Refining a nanobody against the ribonuclease P protein component

A histidine on a helix near the end of the chain marks one edge of the site studied here, on the ribonuclease P protein component from Bacteroidota. The rest of the site takes in the end of another helix, strands bearing hydrophobic side chains, and a positively charged loop.

Target sequence: MSQTFQKTEILKSKTVFGELVQKGASTKKHPFVLLWKKMENSQEFPIRIAFSVSKKRFPLAVDRNAMKRKIREIYRLNKNNWYAKLDANYAVLLIYTSNEKRKTAEMETQLKKVFDLFLSHAEPNC

Starting nanobody (VHH) sequence: QVQLVESGGGSVQAGGSLRLSCAASGNTDNISPDGWFRQAPGKEREGVAALRDPVGVTYYADSVKGRFTVSLDNAKNTVYLQMNSLKPEDTALYYCAARKLYSYGSLLKDSSYAYWGQGTQVTVSA

This is the structural model for those sequences.
């Protein structure tokens, strides 16, 4: 429960990012879209994640950065519950697709739902 | 239940233009209408153009690059294919296709797609 969001949880590989965009599986719960790919390589944590806020829908960089920070904090507080349910390693891209700022409680509810869908399809026997 | 309906096919002389449309209807929560394919008589169906929403990245077959443009209207659940500088070799039955969000695979590969329209004929005369 006291886990910080560490560098080894960040998706930094441009190659893996490109594969996610081109071939990745996806699921959605508005305002989130989640792309995912199962990783064959060893990872310290079950998920390496990147966060994106649509420039087309959120044109001001200050607003995108504020939204990303909020989404990261919701992820940080919930990730250990999701990690406990995973048997494999994944790369994930989480995209915020709304042009509106939303209350943190609503965002947390929908982010949990999109991760539940990811878990059910990535790990169907769990 | 998902239904894909193509329109905009027809006959045109070489050098002409056509715009194909594909509207998706029914339960679209778990699908992405993101690909165009074509099949000439006696040939295998080939990927022509695809778009990865919401990232917005596009993919084209080498034979159409620079002449065809794929786009998406999210409000209408409609994908378009603008075809310019048409050649007799572009004569084919054109299909739009949608993938399930959970599926993994390349956007120009027909095995990545679960739902197909009936097709619209494009005929380019010399």

Every structure and binding outcome described here comes from computational prediction, with nothing measured. Residues are numbered sequentially along each chain, without an antibody numbering scheme.

The starting binder engages the target through two loops. In CDR2, R52 hydrogen bonds to the backbone of target V21 and G24, P54 rests on target V33, I95 and T97, and V55, V57 and Y59 gather around target V21 and Q22. In CDR3, L101 and G105 form backbone hydrogen bonds with target S26 and K23 respectively, Y102 lies against target T27 and H121, and Y104 covers target K23, G24 and K37. Each trial makes one swap in the binder and is compared with the current lead, the best design up to that point.

Trial 1. L101F, in CDR3, ranks far worse than the starting design. The leucine pairs its backbone with that of target S26 and leans on target K28. With phenylalanine, the calculation cannot place the binder reliably, so there are no new contacts to interpret. A rigid aromatic ring may be hard to fit where the two backbones run so close together. The leucine stays.

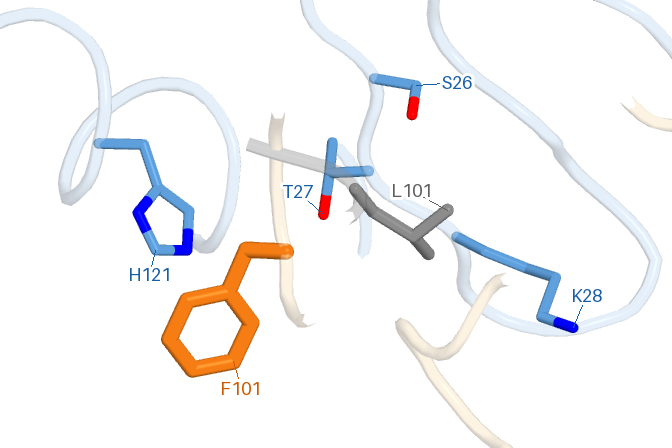
The L101F swap, with the old side chain in gray, the new one in orange, and target S26, T27, K28 and H121 in blue. Here and below, any dashes link polar atoms that lie close in one sampled model; the description keeps to bonds found in a majority of the models.

Trial 2. Y104G, in CDR3, is predicted to be harmless but brings no gain. The tyrosine lies across target K23, G24 and K37, whereas glycine only brushes target K23, G24 and A25. Since a whole ring can go at little cost, this packing probably contributes less than its size suggests. The current lead is unchanged.

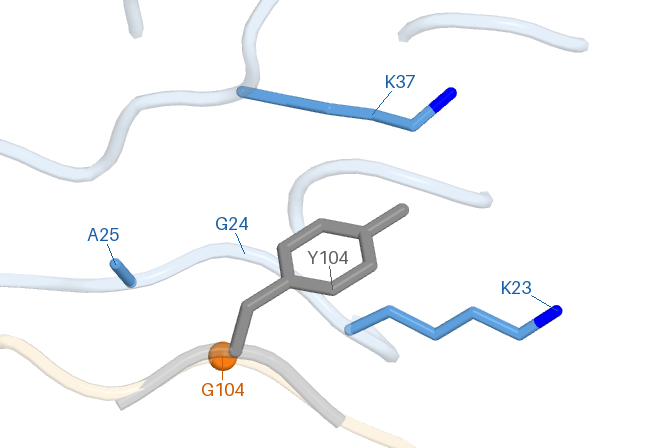
Binder Y104G beside target K23, G24, A25 and K37.

Trial 3. P54A, in CDR2, ranks better and is carried forward. Proline sits on target V33, I95 and T97. Alanine keeps the hydrophobic partners V33 and I95 and gives up T97, while neighboring binder V55 gains a contact with target I95. A plausible reading is that removing the proline ring lets the loop settle more comfortably on this patch, with a methyl group still there to pack.

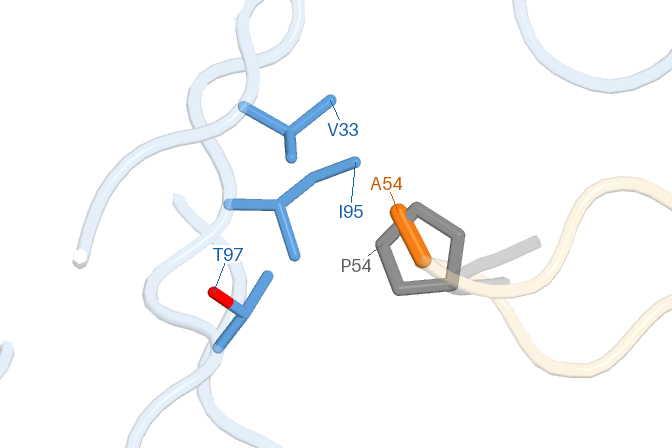
Binder P54A with target V33, I95 and T97.

Trial 4. D29Y, in CDR1, leaves predicted affinity about the same and is not kept. The aspartate has no consistent partner on the target, and the tyrosine only grazes target K29. Such a glancing touch apparently buries too little surface to matter.

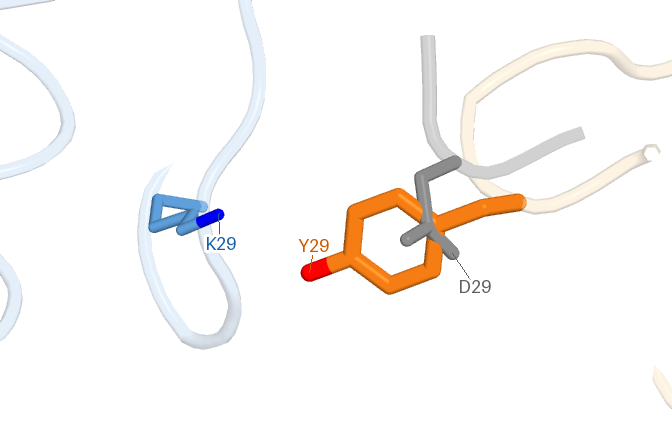
Binder D29Y near target K29.

Trial 5. S106D, in CDR3, ranks level with the current lead. Serine lightly touches target Q22 and K23, and aspartate keeps only a faint contact with K23. An acid beside a lysine could in principle form a salt bridge, but none appears in the model. Serine is retained.

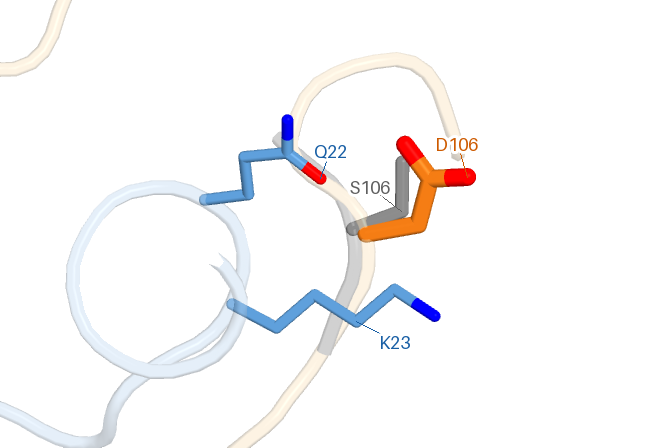
Binder S106D alongside target Q22 and K23.

Trial 6. R52N, in CDR2, is predicted to be harmful. In the current lead, the arginine hydrogen bonds to the backbone of target V21 and G24 and lies against target L35. Asparagine preserves the V21 bond alone. The shorter side chain probably cannot span the end of the helix and the adjacent strand as arginine does, and the swap is dropped.

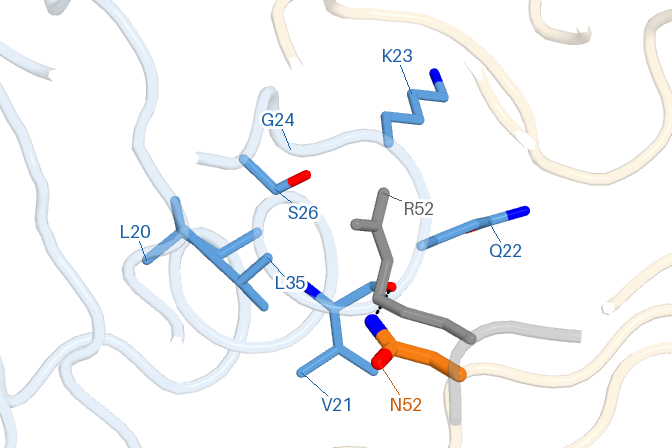
Binder R52N among target L20, V21, Q22, K23, G24, S26 and L35.

Trial 7. S32H, in CDR1, is neither favored nor disfavored by the calculation. Serine makes no lasting contact, and the larger histidine just reaches target K28. That extra reach yields no hydrogen bond or firm packing, and the current lead stands.

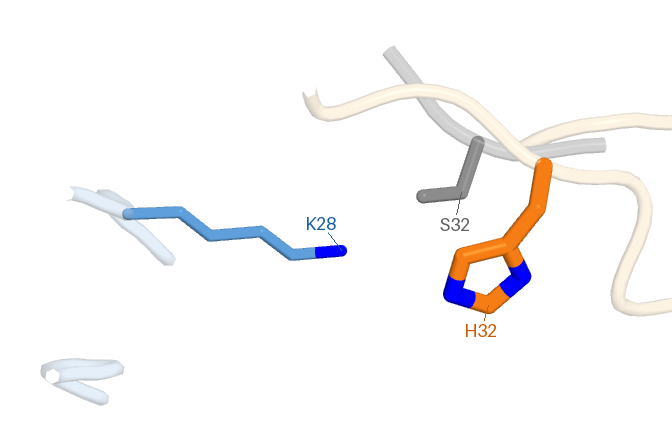
Binder S32H next to target K28.

Trial 8. With L101Y, in CDR3, predicted affinity is lower. In the model of the current lead, the leucine makes only light contact with target S26. The new tyrosine rests on target H121, but binder Y102 loses its packing against target T27. Together with the phenylalanine result, this suggests that an aromatic ring here disturbs the seating of the loop, even when it finds a contact of its own. Leucine is kept.

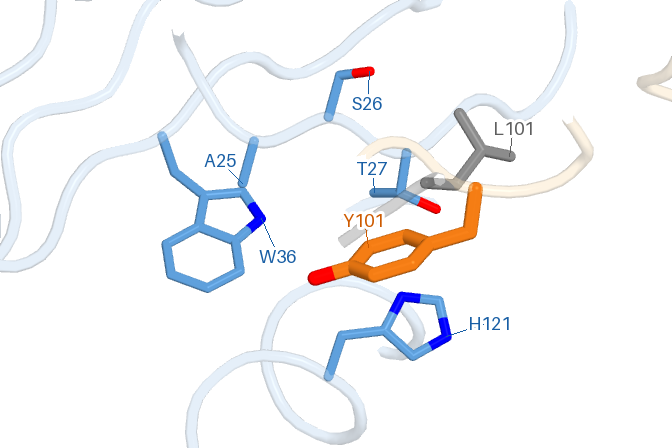
Binder L101Y with target A25, S26, T27, W36 and H121.

Trial 9. L107M, in CDR3, is favored by the calculation and joins the current lead. Leucine and methionine both just skim target Q22, so the contacts do not explain the gain. The more flexible methionine might suit the loop's own packing, though that is conjecture.

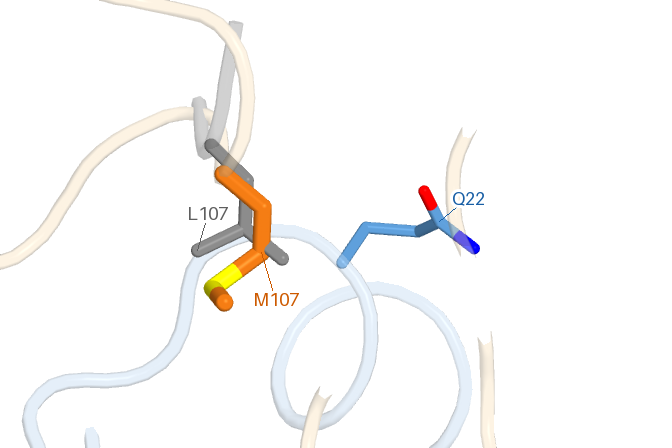
Binder L107M beside target Q22.

Trial 10. G105D, in CDR3, ranks far worse and is discarded. Glycine forms a backbone hydrogen bond with target K23, whereas aspartate holds no stable contact, and binder Y104 comes away from target K23 and G24. CDR2 shifts too: binder V55 trades target I95 for V21, and binder R52 and Y59 gain bonds to the backbone of target L20 and Q22 respectively. These additions do not make up the loss. The close approach to the target backbone probably leaves no room for this side chain.

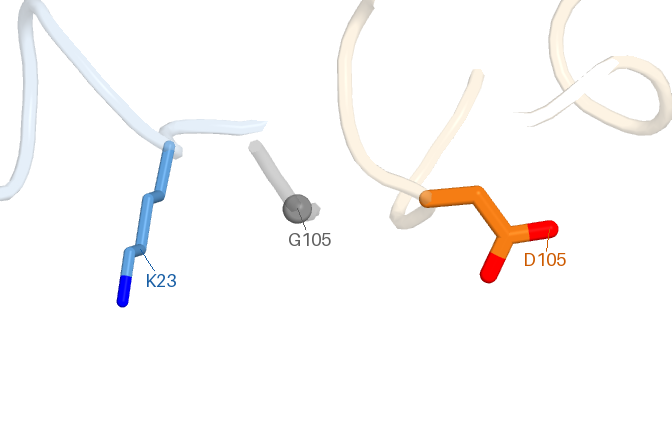
Binder G105D and target K23.

Trial 11. K109S, in CDR3, makes no appreciable difference to the ranking. Neither residue keeps a contact with the target. Removing a positive charge might seem useful against a lysine-rich surface, but this position appears too far from the interface for it to count. The swap is not adopted.

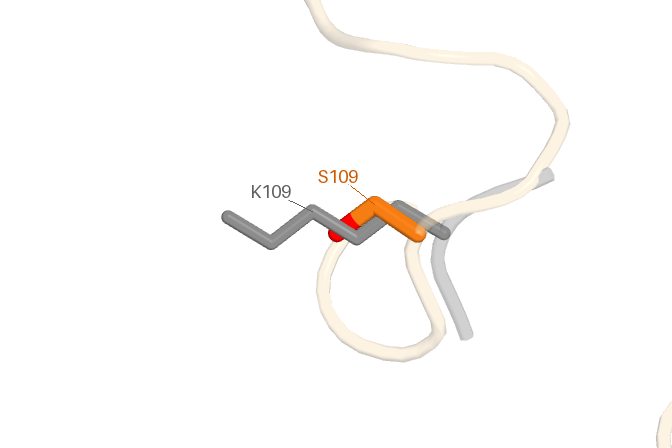
Binder K109S, with no target residue near enough to be drawn.

Trial 12. G105E, in CDR3, is strongly disfavored by the calculation. The backbone bond to target K23 disappears, glutamate finds no steady partner, and binder Y104 loses its hold on target K23, G24 and K37. New hydrogen bonds, from binder N30 to the backbone of target H30 and between the backbones of binder S103 and target S26, do not compensate. Glycine stays, and its small size or backbone freedom seems the likely requirement. Both replacements are acidic, however, so an effect of charge cannot be excluded.

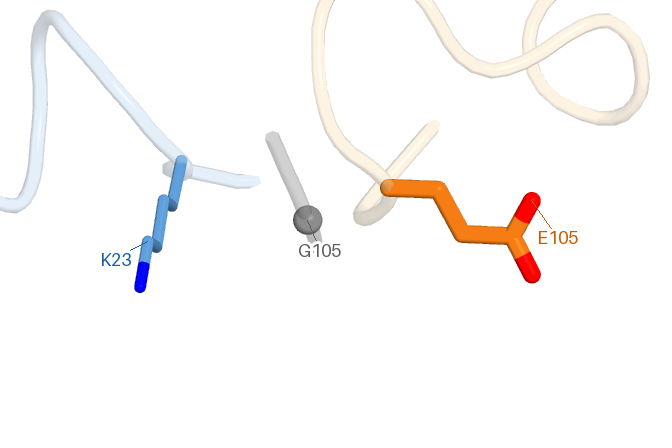
Binder G105E and target K23.

Trial 13. Y102R, in CDR3, ranks about the same as the current lead. In that design, the tyrosine pairs its backbone with target S26 and lies on target T27 and H121. Arginine instead bonds to the backbone of target H121 and rests against H121 and P124, while binder N30 gains a bond to the backbone of target K28. One set of contacts seems to offset the other, and tyrosine remains.

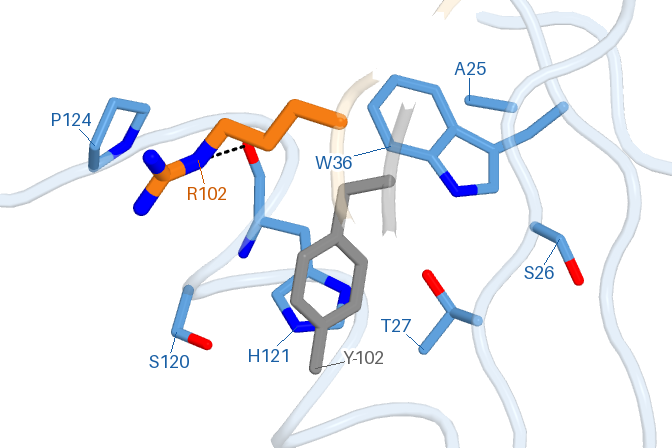
Binder Y102R among target A25, S26, T27, W36, S120, H121 and P124.

Trial 14. With G56D, in CDR2, predicted affinity is higher, and this design becomes the current lead. Glycine has no regular contact, and aspartate makes only a slight one with target K56. Charges attract without close packing, so the gain may come from placing an acid near the basic stretch of target K55, K56 and R57.

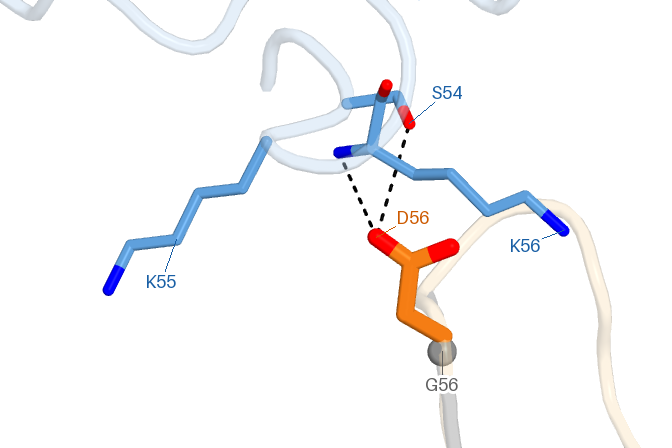
Binder G56D near target S54, K55 and K56.

Trial 15. A54G, in CDR2, is predicted to be very harmful. Alanine nestles against target V33 and I95, while glycine makes only faint contacts with target S52, S54, I95 and T97. Losing the methyl group probably leaves the hydrophobic patch poorly covered and may loosen the loop. Alanine is kept, and its advantage over both proline and glycine suggests that this spot suits a small nonpolar side chain without a constraining ring.

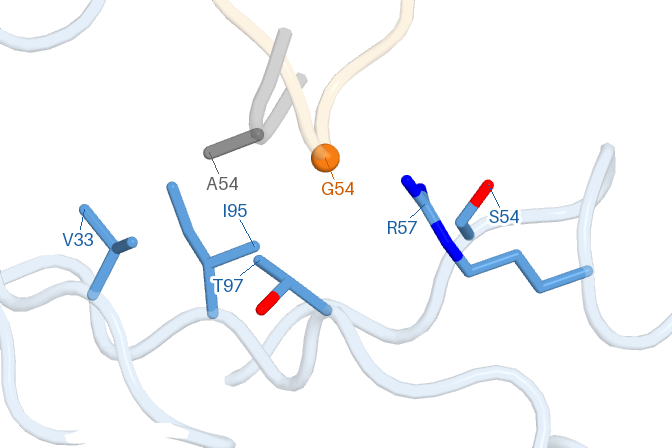
Binder A54G with target V33, S54, R57, I95 and T97.

Trial 16. D29Y, in CDR1, is tried on the updated lead and again ranks about the same. The aspartate still has no steady contact, and this time the tyrosine hydrogen bonds to target K29. A bond at the exposed rim competes with water, which may be why it adds so little. The swap is left out.

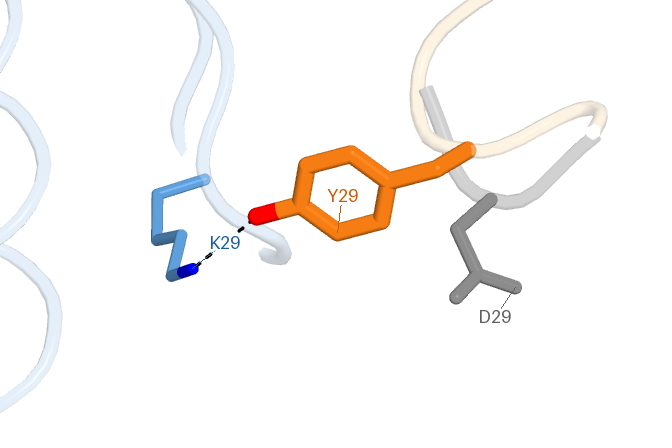
Binder D29Y beside target K29.

Trial 17. N30D, in CDR1, is predicted to be harmless, with no benefit. Asparagine and aspartate each brush target K28, and the added charge produces no salt bridge. As with S106D, a nearby lysine is not enough to make an acid useful. The current lead keeps asparagine.

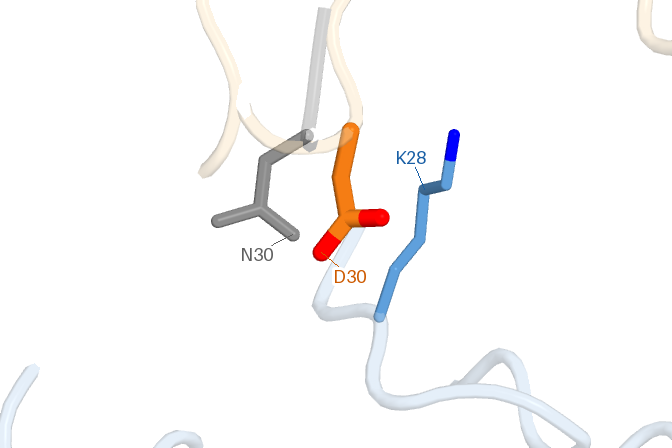
Binder N30D next to target K28.

Trial 18. S103V, in CDR3, leaves the ranking essentially unchanged and is not carried forward. Serine lightly touches target K23, G24 and A25, and valine forms a backbone hydrogen bond with target A25. That bond does not involve the new side chain, and may reflect a small shift in a loop that already lies close to the target.

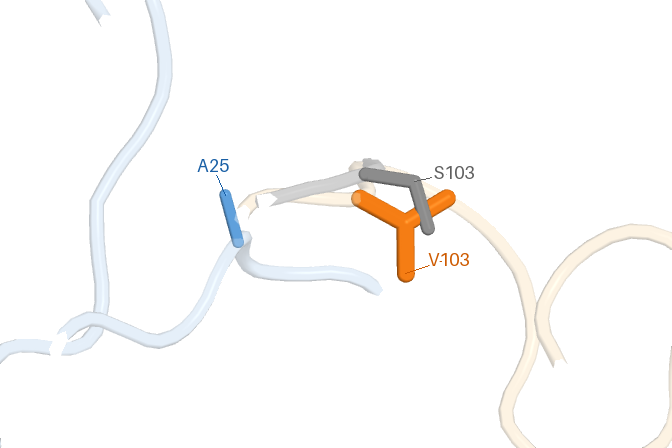
Binder S103V alongside target A25.

The best design overall carries P54A, L107M and G56D, and it ranks far better than the starting nanobody.

Final sequence: QVQLVESGGGSVQAGGSLRLSCAASGNTDNISPDGWFRQAPGKEREGVAALRDAVDVTYYADSVKGRFTVSLDNAKNTVYLQMNSLKPEDTALYYCAARKLYSYGSMLKDSSYAYWGQGTQVTVSA

Its interface is predicted with confidence. Binder R52 bonds to the backbone of target V21 and G24 and rests on L35, while binder A54 and V55 cover the patch around target I95. Binder V57 touches target V21, and binder Y59 bonds to the backbone of that valine and lies against target Q22. Binder D53 forms salt bridges with target K56 and R57 that are absent at the start and cannot be assigned to any one swap. In CDR3, L101 and G105 pair with the target backbone at S26 and K23, Y102 packs against and hydrogen bonds to target H121, and Y104 keeps its original partners.

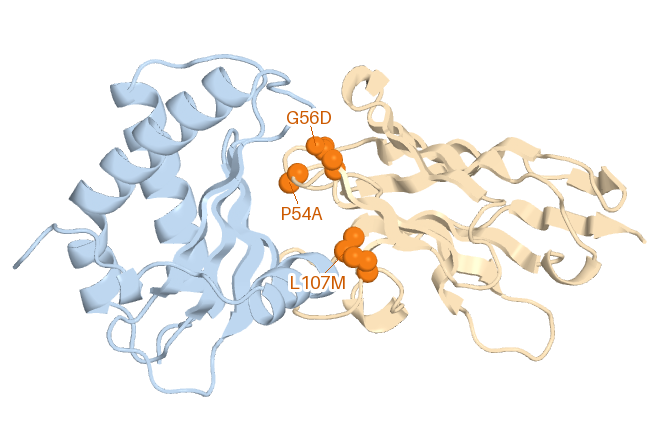
The whole final complex, with the target in pale blue, the binder in pale orange, and the side chains changed by P54A, G56D and L107M as orange spheres.

Against this target, the predictions favor a binder that follows the exposed backbone from target V21 to S26 and covers the hydrophobic patch at target V33 and I95. In CDR2, that means a long hydrogen bond donor, arginine, at position 52 and a small nonpolar side chain, alanine, at 54, with acids at 53 and 56 facing the target's basic loop. In CDR3, it means glycine at 105, leucine at 101 and, for reasons the contacts do not reveal, methionine at 107. Binder position 102 can meet target H121 with either tyrosine or arginine, and the ring at 104 appears dispensable.

The swaps tried in CDR1 and at binder positions 103, 106 and 109 change little, even when they add a contact. The changes that the predictions disfavor in the binder are an aromatic ring at 101, an acidic side chain at 105, shortening R52 to asparagine, and removing the methyl group at 54.